# A nanobody against an acidic helical surface

A surface crowded with glutamates poses a chemical problem: carboxylates are costly to strip of water, yet a binder must come close enough to reach the nonpolar patches between them. The target here, an XRE family transcriptional regulator from Lachnospiraceae, presented such a surface, mostly on helices.

Target sequence: MSSYKKELNDFLREKMRSYRKEHAYSQEHMAEMIRIAPRSYFDQEHGKYGFSALSFVMFLLAFPEEEMMEMLGEIRALLGHTKKDEAARTL

Starting nanobody: EVQLVESGGGLVQPGGSLRLSCVGSGRLSRYSIMGWYRQAPGQEPEFLARIFYTVPPTYADSVKGRFTISRDLAKSTVYLQMDYLKPEDTAVYYCNARRIYGKGNAWGQGTQVTVSS

Every structure and binding verdict below came from computation rather than experiment. Residues are numbered sequentially along each chain, without antibody numbering conventions. Each variant was built on and compared with the incumbent, the best design up to that point. Substitutions always refer to the binder.

## CDR2 and CDR3 along the helices

V55I enlarged a CDR2 valine that rested against target H81. In a word, predicted binding was worse. No reliable bound arrangement emerged, and the contacts did not explain why one extra carbon mattered.

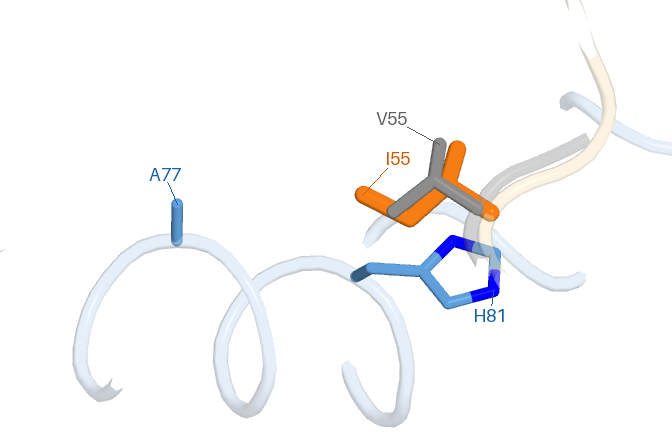
V55I overlaid on the earlier pose near target A77 and H81; close-ups show old side chains in gray, new ones in orange and target residues in blue. The close-ups each come from a single predicted structure, whose polar contacts are dashed; the text follows the consensus of the predictions, so the two can differ.

G102Y added a ring to a CDR3 glycine whose backbone hydrogen-bonded to target E70. The predicted effect was neutral, and the incumbent stayed. The tyrosine kept that bond and lay against E66 and E70, while binder R99 gained a salt bridge to E66. Additional contacts evidently did not guarantee a gain.

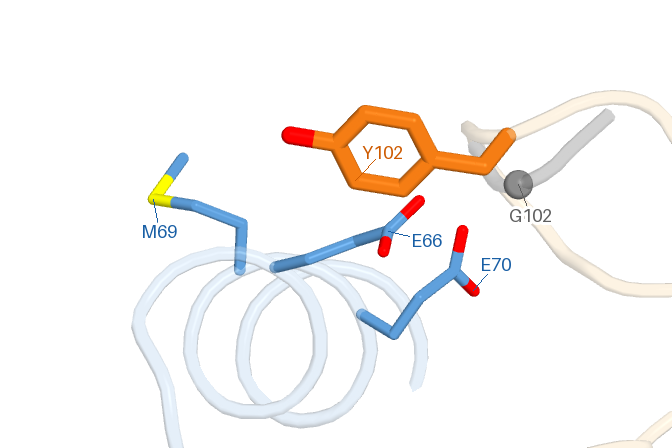
G102Y with target E66, M69 and E70.

R30A/R99Y/I100V replaced two arginines paired with target E67, in CDR1 and CDR3, and an isoleucine lying on G73 and E74. These changes were expected to weaken binding. The variant could not be placed with confidence, plausibly because E67 had lost both partners.

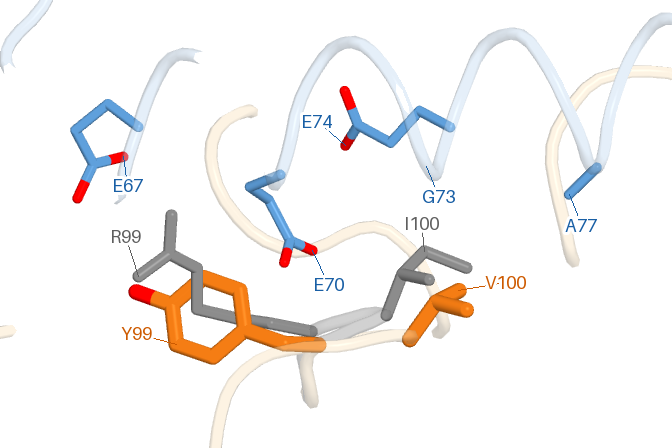
I100V and R99Y overlaid on the earlier pose near target E67, E70 and E74.

S29H/Y53V/T54M/R99T altered two marginal contacts, at 29 and 54, along with the tyrosine on target F11 and an arginine paired with E67. The computed verdict was an impaired binder. Its pose was uncertain, and losing either the ring or the charge could have contributed.

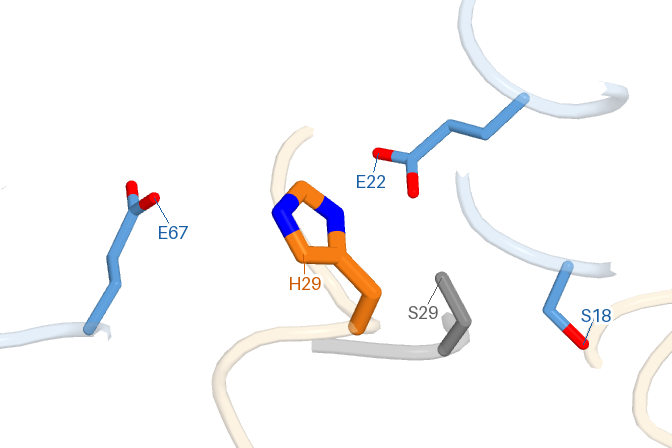
S29H with target S18, E22 and E67.

## CDR1 and the aromatic contacts

S29Y replaced a CDR1 serine that only grazed target K15, S18 and E22. The prediction, in a word, was better, and this variant became the incumbent. Y29 lay across S18, Y19 and E22, with a backbone hydrogen bond to K15. Elsewhere, binder T54 bonded to E7, and R50 and F52 reached target L91. The ring probably covered surface that serine was too small to reach.

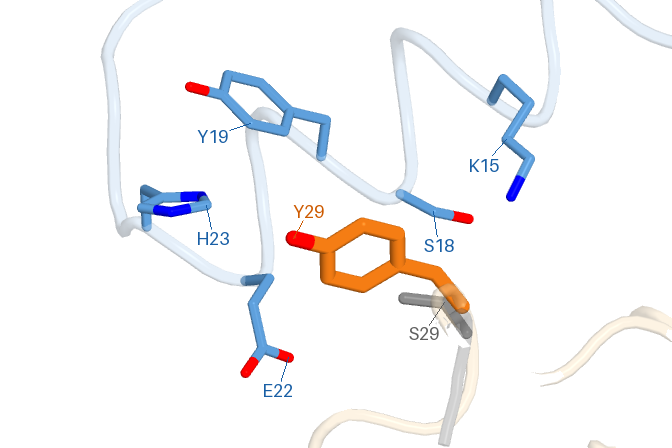
S29Y with target K15, S18, Y19 and E22.

Y101Q exchanged a CDR3 tyrosine that touched target M69, E70 and G73. Its modelled effect was neutral, so it was not retained. Glutamine kept the backbone bond to E70 and hydrogen-bonded to the M69 backbone, although binder F52 lost contact with L91. An aromatic ring appeared dispensable at 101.

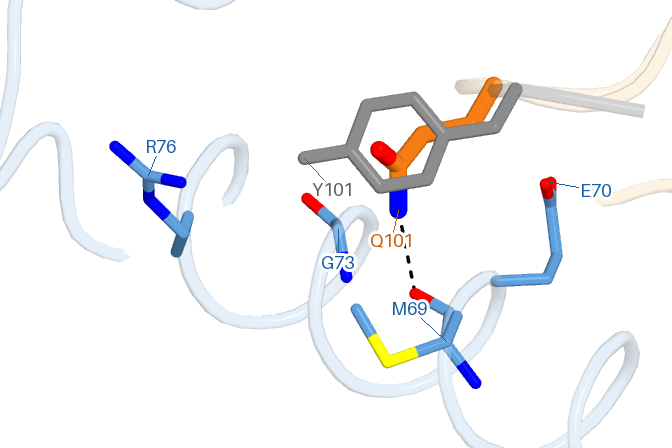
Y101Q with target M69, E70 and G73.

Y29F/F52E/R99G removed the hydroxyl of Y29, which lay along target S18 to E22, the CDR2 ring on E74, A77, L78 and L91, and an arginine paired with E67. Binding was expected to be far weaker. No credible pose remained. Placing a carboxylate beside E74 while deleting a positive charge probably suited this acidic site poorly.

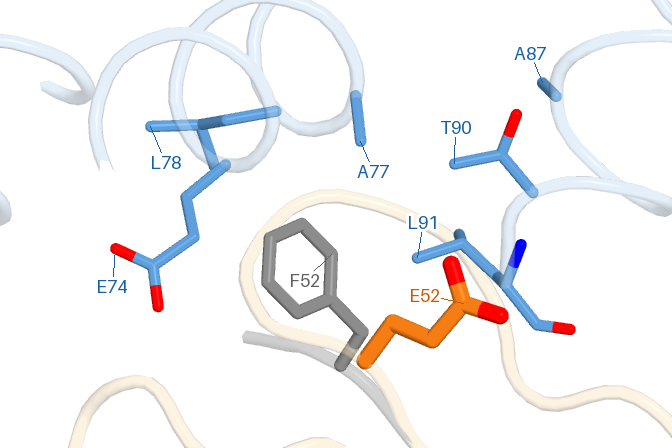
F52E overlaid on the earlier pose near target E74, A77, L78 and L91.

Y53F/P56R/I100V/Y101R changed the ring on target F11, a CDR2 proline without steady contacts, and two CDR3 residues spanning M69 to E74. The predicted verdict was an improved binder, and all four were carried forward. In a shifted pose, R56 formed a salt bridge with E7, F53 touched both F11 and E14, and V100 and R101 preserved their predecessors' contacts. Binder Y29 and R30 gained polar links to E22, while some contacts with L91 disappeared. Better charge pairing was a plausible cause, but no substitution was isolated.

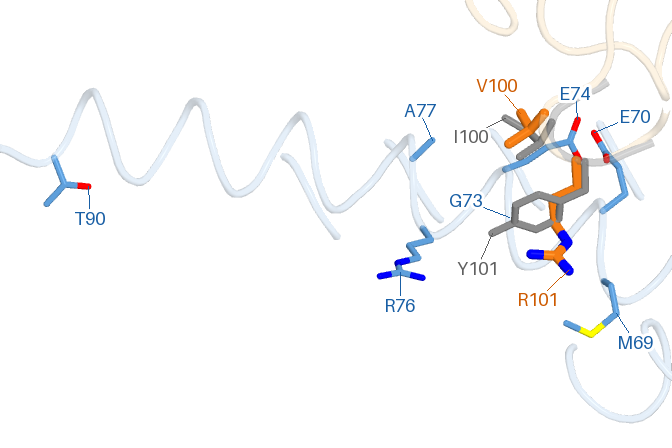
I100V and Y101R with target M69, E70, G73 and E74.

G26S replaced a CDR1 glycine that had no steady target contact. Predicted binding came out better, making this the incumbent. The serine merely brushed E22, while binder F53 gained contact with K15. The benefit may have been indirect, through a less flexible loop.

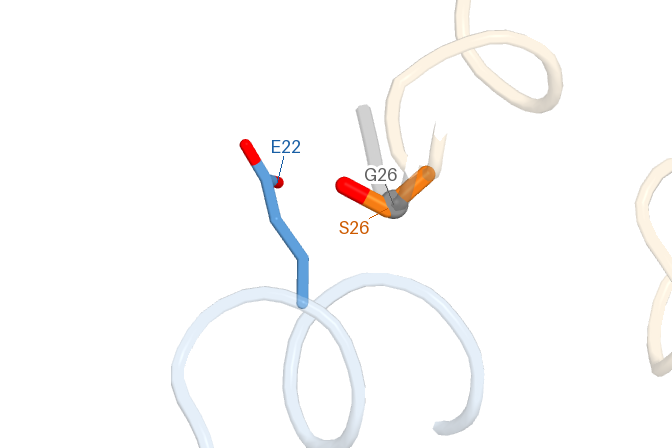
G26S with target E22.

## CDR3 and the glutamate cluster

F52N/R99Y/V100H replaced the ring on target E74, A77 and L78, the arginine now bridging E67 and E70, and the valine on G73 and E74. The predicted effect was a large reduction in binding. No dependable pose was found, perhaps because nonpolar packing and charge pairing were removed together.

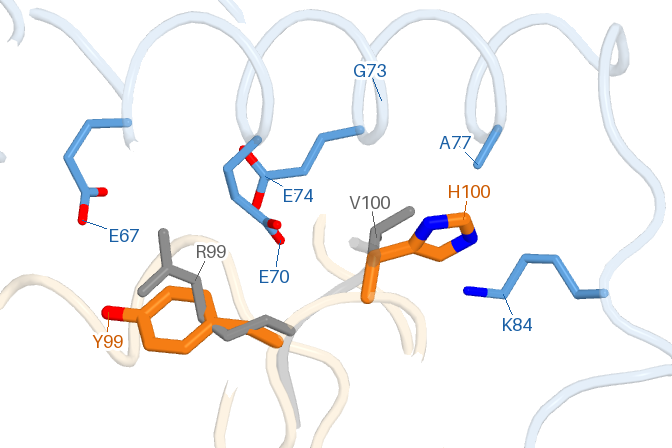
V100H and R99Y overlaid on the earlier pose near target E67, E70, G73 and E74.

F52M/F53L/V100P/R101F changed the CDR2 rings on target L78 and F11, plus two residues whose backbones bonded to E70. The set was expected to weaken binding greatly. Its placement was unresolved. Proline has no amide hydrogen to donate and may have disrupted the backbone bonding, though the lost rings were also suspects.

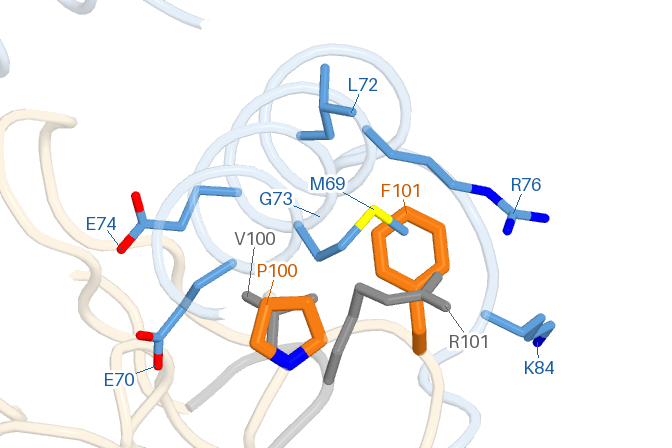
V100P and R101F with target M69, E70, G73 and E74.

G102L/G104D/N105E altered the glycine bonded to target E70 and two CDR3 residues without steady contacts. The computed verdict was an improved binder, which became the incumbent. L102 kept the backbone bond and lay against E66 and E70, while neither new acid engaged the target. Leucine's packing may have helped, but tyrosine had made similar contacts without benefit, so the cause remained open.

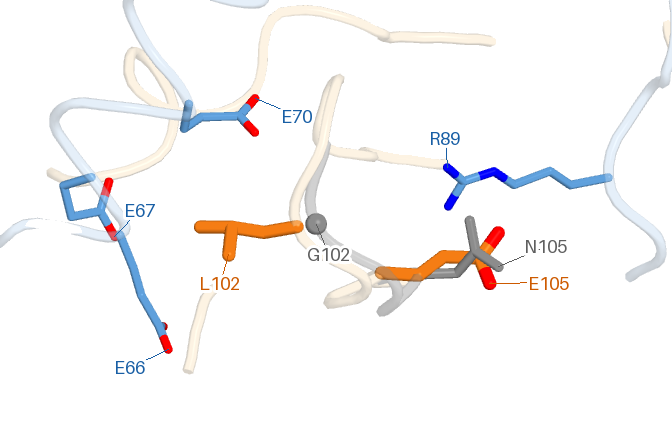
G102L and N105E with target E66, E67, E70 and R89.

S26G/S32R/R101P reverted the serine near target E22, enlarged the CDR1 serine hydrogen-bonded to E74, and replaced the arginine lying on M69, E70 and G73. In short, predicted binding was far worse. No trustworthy complex resulted. Crowding at 32 and proline's constrained backbone were both possible causes.

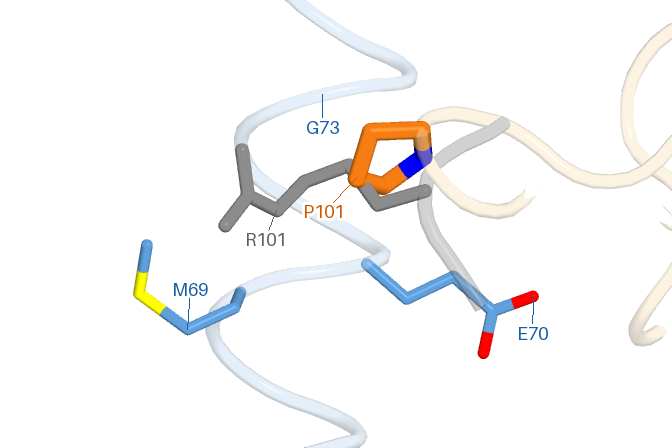
R101P with target M69, E70 and G73.

R99N alone replaced the arginine that formed salt bridges with target E67 and E70. The modelled effect was a large loss of affinity. Asparagine still touched E70 but made neither bridge, and binder F53 lost contact with K15. This suggested a need for a long, positive side chain, consistent with every earlier variant that replaced R99.

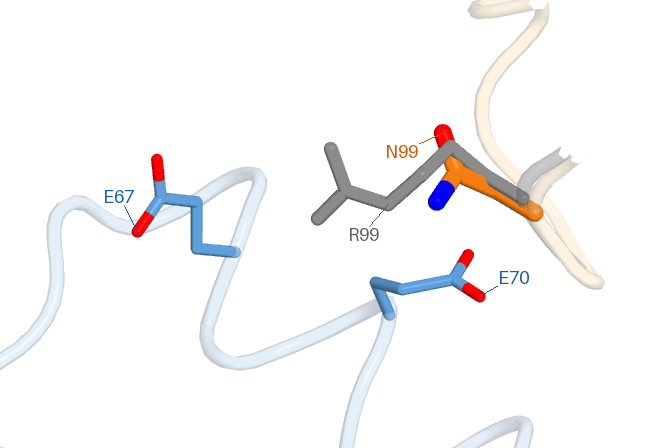
R99N with target E67 and E70.

## The flanking contacts of CDR1 and CDR3

Y29G removed the ring that covered target K15, S18, Y19 and E22 and hydrogen-bonded to E22. The substitution was expected to weaken binding. Glycine kept only the backbone bond to K15, and binder F53 traded K15 for D10. Together with S29Y, this implied that the side chain supplied the benefit at 29.

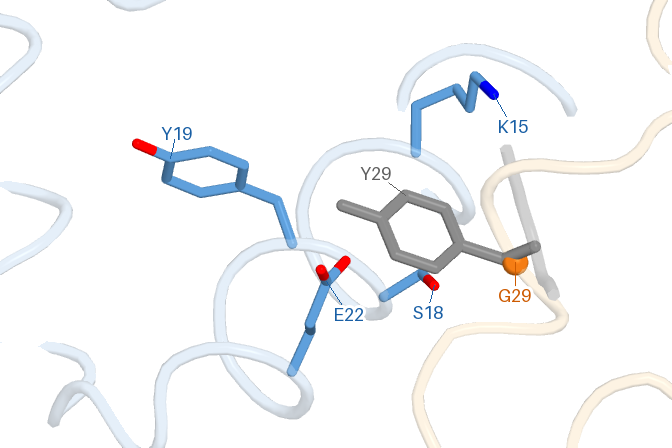
Y29G with target K15, S18, Y19 and E22.

R98E/V100Y/K103D reversed two positive charges near target R89 and enlarged the valine on G73 and E74. The predicted verdict was a severely impaired binder. Neither acid engaged R89. Y100 reached A77, but the pose shifted, and binder R99 lost its bridge to E67. Bulk at 100 or added negative charge may have displaced the loop.

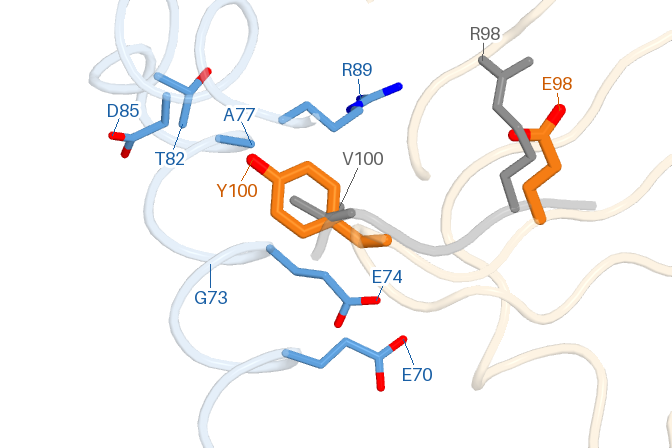
V100Y and R98E with target G73, E74, A77 and R89.

S32L/F53Y/V100D replaced the serine bonded to target E74, the ring on F11, E14 and K15, and the valine on G73 and E74. Summed up, predicted binding was far worse. No convincing pose emerged. Tyrosine had served at 53 before, so the lost hydrogen bond at 32 and an aspartate facing E74 were likelier causes.

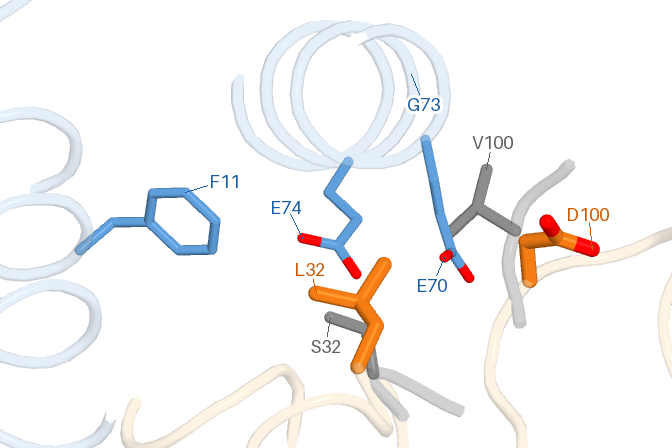
V100D and S32L with target F11, E70, G73 and E74.

R27K/L102V/K103Y changed a CDR1 arginine paired with target E22, the leucine on E66 and E70, and a lysine that grazed R89. The predicted effect was a reduction in binding. K27 touched E22 without a salt bridge, V102 packed only against E66, and Y103 found no steady partner. Binder R30 also lost its bridge to E67. The shorter side chains at 27 and 102 may have lacked the necessary reach.

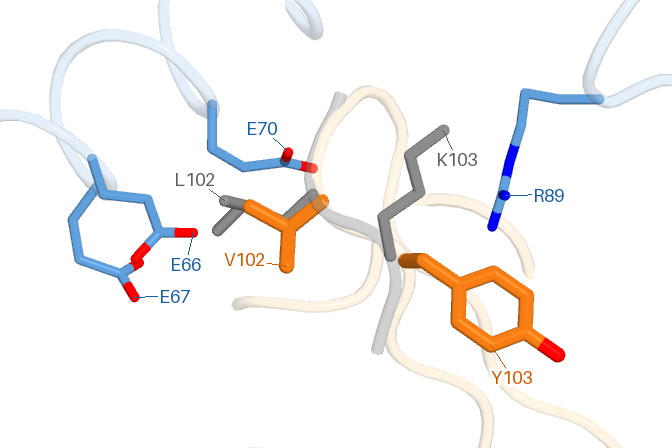
L102V and K103Y with target E66, E67, E70 and R89.

## What the site asked of a binder

The best design combined G26S, S29Y, Y53F, P56R, I100V, Y101R, G102L, G104D and N105E. It was predicted to bind far better than the starting nanobody, through a confidently modelled interface.

Final sequence: EVQLVESGGGLVQPGGSLRLSCVGSSRLYRYSIMGWYRQAPGQEPEFLARIFFTVRPTYADSVKGRFTISRDLAKSTVYLQMDYLKPEDTAVYYCNARRVRLKDEAWGQGTQVTVSS

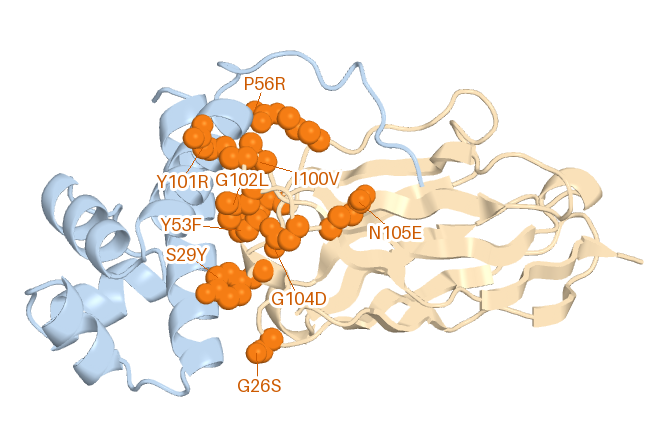
The final complex, with the target in pale blue, the binder in pale orange and side chains that differ from the start as orange spheres.

The predictions favored arginines facing the target's glutamates. The clearest case was binder R99 against E67 and E70, supported by R27 at E22, R30 at E22 and E67, and R56 at E7. They also favored rings on the helical faces: Y29 along K15 to E22 and, on evidence from combined substitutions, F52 on A77 and L78 and F53 on F11.

Binder positions 100 to 102 held target E70 through their backbones. The models suited a compact nonpolar residue at 100, accepted tyrosine, glutamine or arginine at 101, and accommodated leucine at 102. A small hydrogen-bonding serine at 32 complemented E74, and serine was preferred to glycine at 26.

The predictions argued against removing the charge at 99, stripping the ring from 29, or placing isoleucine at 55. Less certainly, they disfavored proline at 100 or 101, bulk at 32 or 100, and acids facing E74. Acids were tolerated at 104 and 105, where they made no steady contact with the target.